# Substitutions in a minibinder against a Bacillus riboflavin biosynthesis protein

The target was a riboflavin biosynthesis protein from Bacillus, possibly a single domain of it. Its site consisted of strands and adjoining loops bearing both hydrophobic and polar side chains.

Target sequence: MEVIELSIPSSHGQSVHQPCVMALGFFDGVHLGHKQLLRQARALARQKGLAFKVMTFDRHPSQIITPHKAIRRYLTPLPEKVETFEAEGADAVYVIRFNQAFADIAPDLFIKRFIYELNCKQVVVGFDFSFGKGGTGNTDTLREASKGKYDLTIVPQLAFQMNKISSSKIRELLMTGSVRHIPEYLGDFYQVNCTVLASQKFGKSNQLILMLRYASYFLPEEGMYRVKISQENTSIEGWCRVEKGSTVLRVNGCGNHTCSLGQSASIKWIEQIREETVGLKGAYL

Starting minibinder, 92 residues: SDFSEEQIRRMLRITEENMRKLEVLMRKARRKIREDGENRAMYENDLAFLKFLYRIALKIRYKILNGEEITQEDRHMLEVVVNFVEAFQKEL

A model of the two together, with the target as the first chain:
Amino acid sequence: MEVIELSIPSSHGQSVHQPCVMALGFFDGVHLGHKQLLRQARALARQKGLAFKVMTFDRHPSQIITPHKAIRRYLTPLPEKVETFEAEGADAVYVIRFNQAFADIAPDLFIKRFIYELNCKQVVVGFDFSFGKGGTGNTDTLREASKGKYDLTIVPQLAFQMNKISSSKIRELLMTGSVRHIPEYLGDFYQVNCTVLASQKFGKSNQLILMLRYASYFLPEEGMYRVKISQENTSIEGWCRVEKGSTVLRVNGCGNHTCSLGQSASIKWIEQIREETVGLKGAYL
Amino acid sequence: SDFSEEQIRRMLRITEENMRKLEVLMRKARRKIREDGENRAMYENDLAFLKFLYRIALKIRYKILNGEEITQEDRHMLEVVVNFVEAFQKEL
Repeated sequence: MEVIELSIPSSHGQSVHQPCVMALGFFDGVHLGHKQLLRQARALARQKGLAFKVMTFDRHPSQIITPHKAIRRYLTPLPEKVETFEAEGADAVYVIRFNQAFADIAPDLFIKRFIYELNCKQVVVGFDFSFGKGGTGNTDTLREASKGKYDLTIVPQLAFQMNKISSSKIRELLMTGSVRHIPEYLGDFYQVNCTVLASQKFGKSNQLILMLRYASYFLPEEGMYRVKISQENTSIEGWCRVEKGSTVLRVNGCGNHTCSLGQSASIKWIEQIREETVGLKGAYL
Repeated sequence: SDFSEEQIRRMLRITEENMRKLEVLMRKARRKIREDGENRAMYENDLAFLKFLYRIALKIRYKILNGEEITQEDRHMLEVVVNFVEAFQKEL
């Protein structure tokens, strides 16, 4: 799968782009509603004999548009989001640099540069998709510009199953420690990818302690959680305390496997443990 | 440049406090190695890890005292030191 960075004012007009079906969105979390949209776009691409492509952004638009309310922690940071698009069968991903110049373009310039010039034959978006300066472009704007140029598919929110599925709802569940319900929205437990900073097994107590570094992930509410740590072909069950002000995760686990230092690991958040103690003592940076 | 002067002063205090705790823990581990032949290998492993933590803290203290740039990785490793010191205080 090819990953292509796009930006304003940079040009991409010298490249030859294959005809495609394109799914457009931010896709934070790549939740079940996002996957339904992506799979519909893939099915259309196969039906039409076209490439399946995804267009997303390098950062949440709020960081530029509403910086005082900006989302700076993600359900799925860009590297993992791109891996998910590949697993969903995307042939290429366009990653737009969301800077002020891009935020200020008119809707018609967005359509020219990011739909017409990319040789897009089918656009697939959610019902609430907005674009262009001031969010003035919408699905009606896309429909008007489509005549003789591309087909348009708008995926309704009600197609997201029995529950309203949104990134905002998933963030709400995380903010209340309700991680056990996340699989209803993501199709799996909430997952954070980490790097192992340190690992020590205590022989007397037979306790394993892992210290994990995480990138720009949204974490669950402060509290104690039952977790699963996966590395390579092994997994360790244990518990993790989330603390305000901490910049790393501490996992207490049981088992014979040790995690390799400096290697990647993943943490899945299974359920909140109700026997929380008073907040951890000690200095936080 | 990532940290304020106040944050760096706090990091220095935390570092020095944990260095003192590590010195106590290392003395305890050395005593256990001498006195408990059955578990000697376990306490030798504990001592090696405590020395590793002490070298981390020593490096951070050196950087602060000499005005070297403190990075996010230094902050992460200081949290590692603090957490394992607390764990060893319960274990030893």

All structures and binding outcomes were computed, with no experimental measurement behind them.

## His76Asp

With His76Asp in binder helix 3, the complex was predicted to form more readily. Histidine had rested against target Arg213, Thr247 and Val248. Aspartate stayed against Arg213 and Val248, formed a salt bridge with the arginine and hydrogen-bonded to Thr247.

Charge pairing probably helped, although other contacts shifted too, including a new hydrogen bond from binder Asp46 to target Gln200. This variant became the working design.

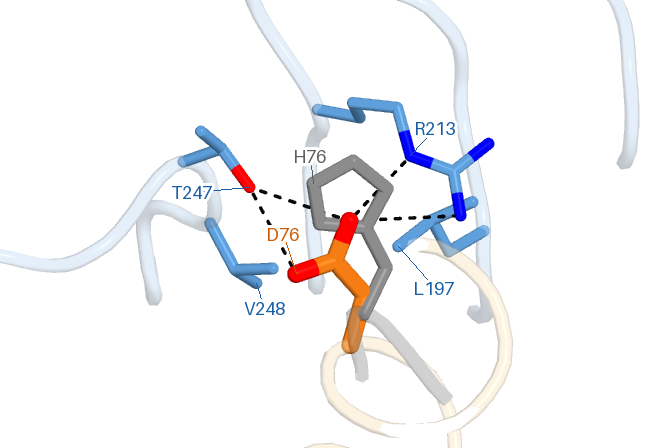
His76Asp, with the old side chain gray, the new one orange, and target Leu197, Arg213, Thr247 and Val248 blue. Only one of the repeated predictions is pictured each time, with dashes for its possible hydrogen bonds; only those that persist from model to model count as bonds in the text.

## Phe49Leu

Compared with the working design, Phe49Leu in helix 2 was predicted to give a far poorer binder. Phenylalanine had lain against target Ser199 and Gln200, whereas leucine reached only Gln200, and the hydrogen bond from binder Asp46 disappeared. A flat ring may cover this strand better than a smaller, branched side chain.

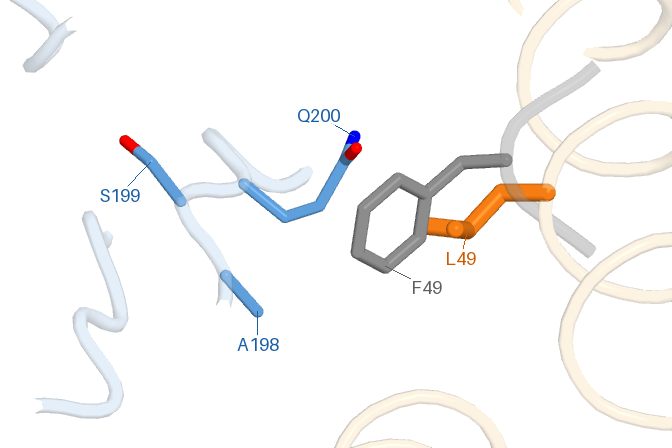
Phe49Leu beside target Ala198, Ser199 and Gln200.

## Phe49Tyr

The computed effect of Phe49Tyr on binding was unfavorable. Tyrosine also kept target Gln200 but lost Ser199, and binder Asp46 again lost its hydrogen bond. A ring alone was apparently insufficient, perhaps because the added hydroxyl changed how it sat. Phe49 was retained.

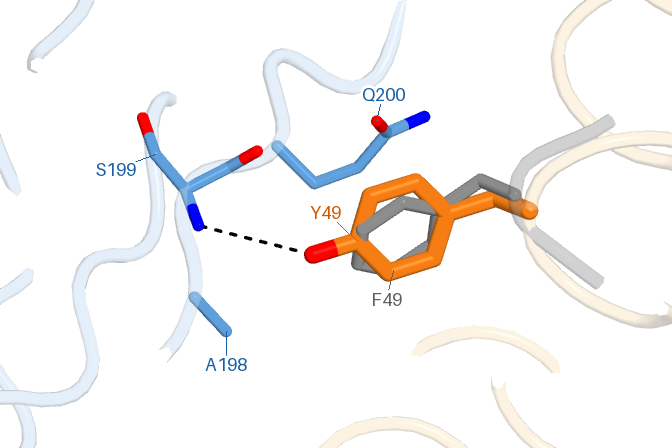
Phe49Tyr beside target Ala198, Ser199 and Gln200.

## Ala87Phe

Ala87Phe in helix 3 left the working design the better predicted binder. Both side chains touched target Phe202, so the ring found no new partner, while binder Arg10 and Ile14 lost contact with target Leu285. The extra bulk may have nudged the binder out of position.

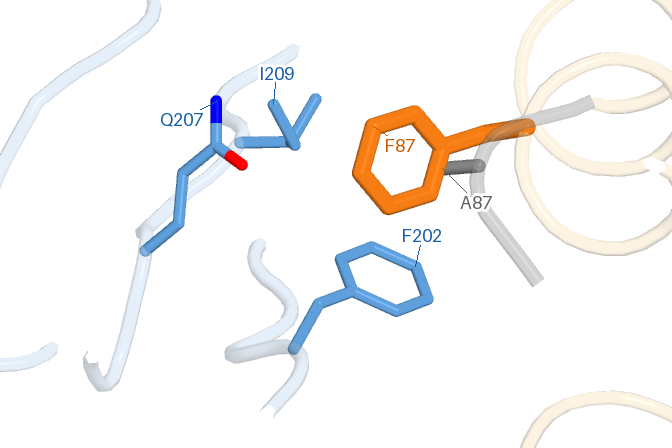
Ala87Phe near target Phe202, Gln207 and Ile209.

## Asp46Tyr

After Asp46Tyr in helix 2, the binder was expected to associate more readily with the target. Aspartate's hydrogen bond to target Gln200 gave way to tyrosine packing against Phe202 and hydrogen-bonding to the Gly203 backbone.

Tyrosine can serve a hydrophobic side chain and a polar backbone at once, which plausibly outweighed the loss of hydrogen bonds between binder Glu91 and target Ser205. The substitution was carried forward.

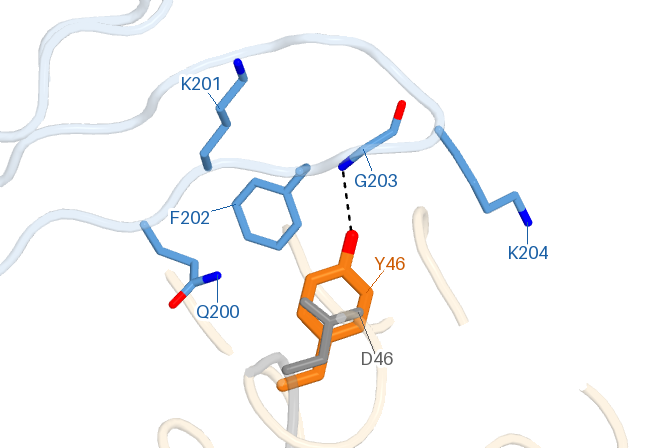
Asp46Tyr with the target stretch from Gln200 to Lys204.

## Leu58Gln

Leu58Gln in helix 2 made a better predicted binder than the working design. Neither residue had a lasting contact with the target, so the interface did not explain the gain. Gln58 joined Asp76 and Tyr46 in the working design.

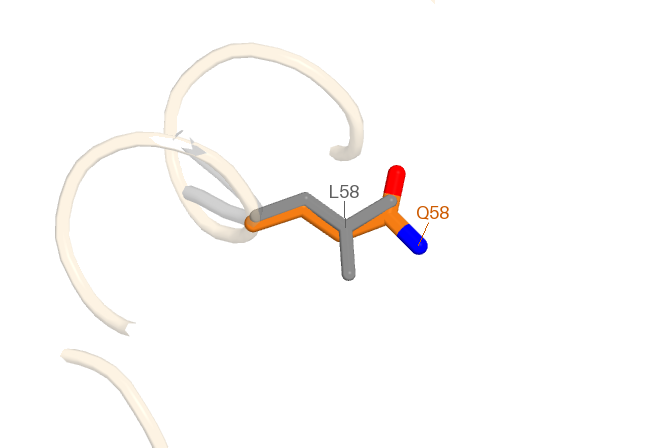
Leu58Gln, with no target residue near enough to draw.

## Glu73Leu

The modelled effect of Glu73Leu in helix 3 on binding was about neutral. Glutamate had only grazed target Arg213, and leucine brushed both Arg213 and Leu197. The position was probably too peripheral for a hydrophobic side chain to bury much surface, and Glu73 stayed.

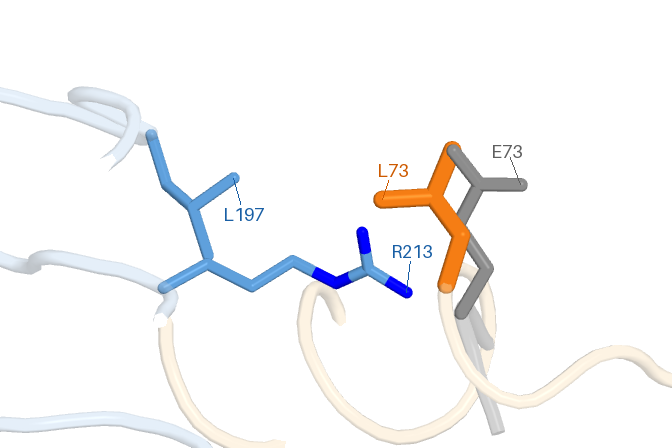
Glu73Leu near target Leu197 and Arg213.

## Phe52Arg

The Phe52Arg variant, altered in helix 2, roughly matched the working design in predicted binding. Neither side chain engaged the target consistently, which may be why so different a residue was tolerated. Elsewhere, binder Met42 gained contact with target Gly203, while binder Phe84 lost target Ser199. The substitution was not kept.

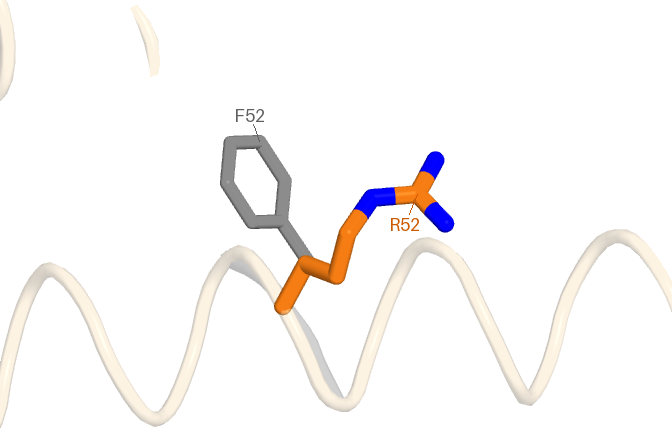
Phe52Arg, with no target residue within drawing distance.

## Gln72Glu

With Gln72Glu in helix 3, the complex was predicted to form about as readily as before. Glutamine had touched and hydrogen-bonded to target Thr247, whereas glutamate held no stable contact. That bond seemed to contribute little, as is common where water can replace a polar partner. Gln72 remained.

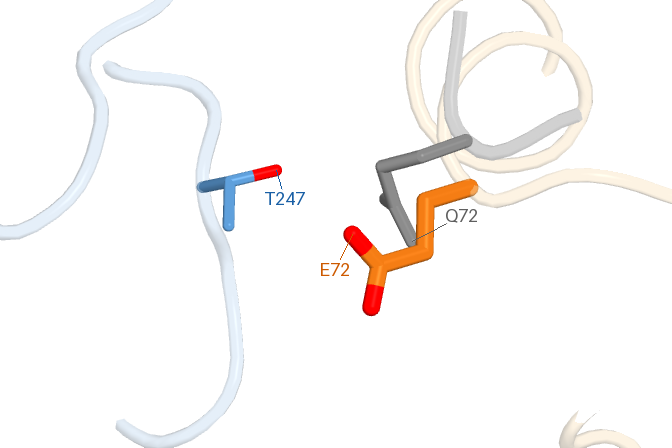
Gln72Glu beside target Thr247.

## Ala87Lys

Relative to the working design, Ala87Lys yielded a poorer predicted binder. Lysine preserved alanine's contact with target Phe202, reached Ile209 and hydrogen-bonded to Gln207. However, binder Phe84 and Phe88 lost their respective contacts with target Ser199 and Gln200, and binder Glu91 lost its bond to the target Gly203 backbone. As with phenylalanine, a large residue here appeared to cost more elsewhere than it gained locally.

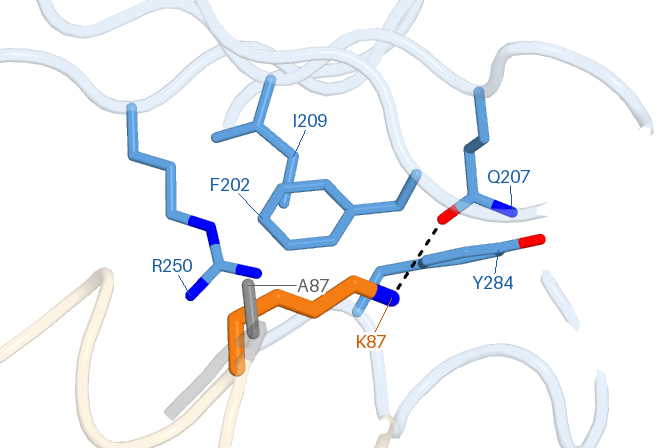
Ala87Lys among target Phe202, Gln207, Ile209, Arg250 and Tyr284.

## Val80Ala

The computed effect of Val80Ala in helix 3 on binding was strongly unfavorable. Valine had spanned target Leu197 and Met211, but alanine reached only Met211. Removing two methyl groups probably left a gap over this hydrophobic patch, and Val80 was retained.

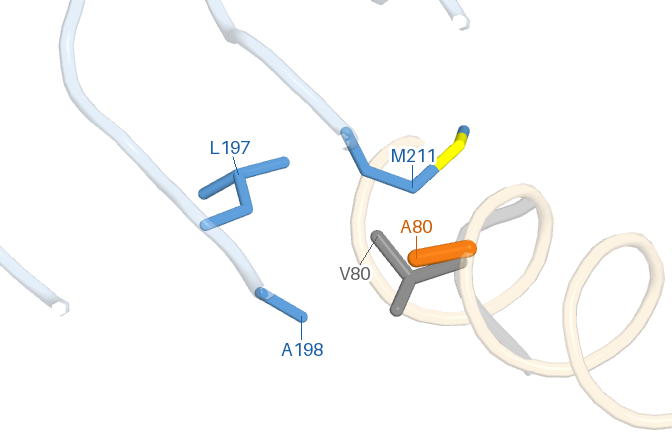
Val80Ala facing target Leu197, Ala198 and Met211.

## Glu73Gln

Glu73Gln produced a variant about level with the working design in predicted binding. Like glutamate, glutamine made only glancing contact with target Arg213, suggesting that the negative charge mattered little here. It was not adopted.

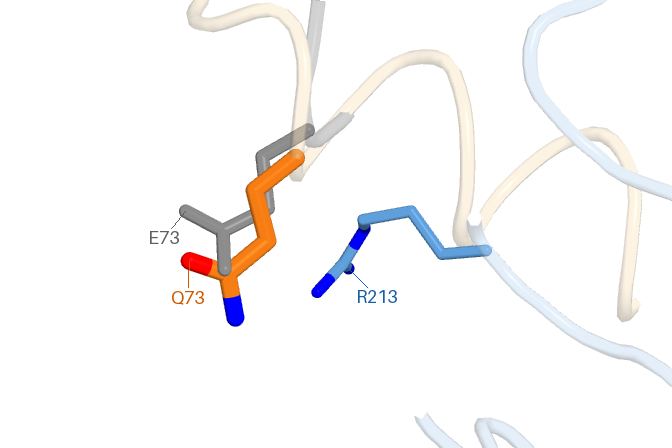
Glu73Gln near target Arg213.

## Glu73Asp

Following Glu73Asp, the complex was expected to form with much the same ease. Aspartate turned a marginal contact with target Arg213 into a salt bridge. That arginine already had a partner in binder Asp76, so a second acid may have had little to add. The working design kept Glu73.

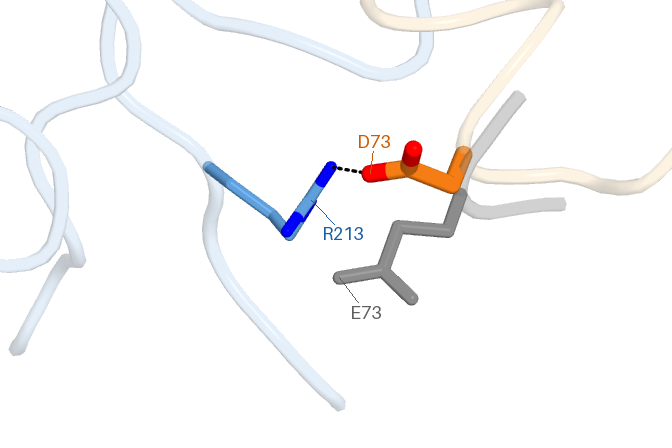
Glu73Asp near target Arg213.

## Phe84Tyr

Phe84Tyr in helix 3 left predicted binding essentially unchanged from the working design. Both rings lay against target Ala198, Gln200, Phe202, Ile209 and Met211. Tyrosine gave up packing against Ser199 but hydrogen-bonded to the backbone of Ala198, Ser199 and Ile209. Those bonds may only have repaid the cost of taking the hydroxyl out of water, and Phe84 stayed.

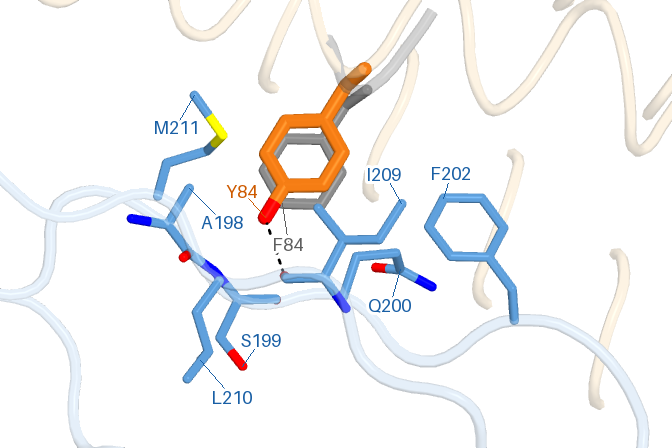
Phe84Tyr among target Ala198, Ser199, Gln200, Phe202, Ile209 and Met211.

## The final design

The best design combined His76Asp, Asp46Tyr and Leu58Gln. It was predicted to be a far better binder than the starting design, and its interface was modelled with confidence.

Final sequence: SDFSEEQIRRMLRITEENMRKLEVLMRKARRKIREDGENRAMYENYLAFLKFLYRIAQKIRYKILNGEEITQEDRDMLEVVVNFVEAFQKEL

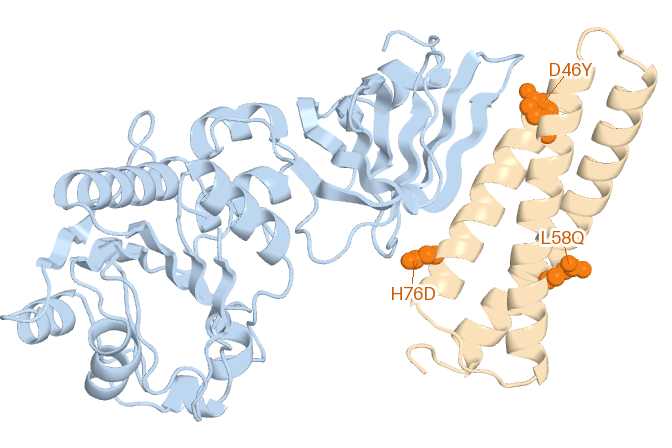
The final complex, with the target pale blue, the binder pale orange and the substituted side chains as orange spheres.

## What this target wanted from a binder

The predictions favored close hydrophobic packing across the target's strands: binder Val80 over target Leu197 and Met211, binder Phe49 against target Gln200, and phenylalanine or tyrosine at binder position 84. Around these, they favored aspartate at position 76 to pair with target Arg213, and tyrosine at 46 to reach target Phe202 and the Gly203 backbone. Glutamine was preferred to leucine at 58 for no evident interface reason.

Binder positions 52, 72 and 73 tolerated the substitutions tried without benefiting. The predictions argued against shrinking Val80, replacing Phe49 with leucine or tyrosine, or putting a large side chain in place of Ala87, even one that added contacts of its own.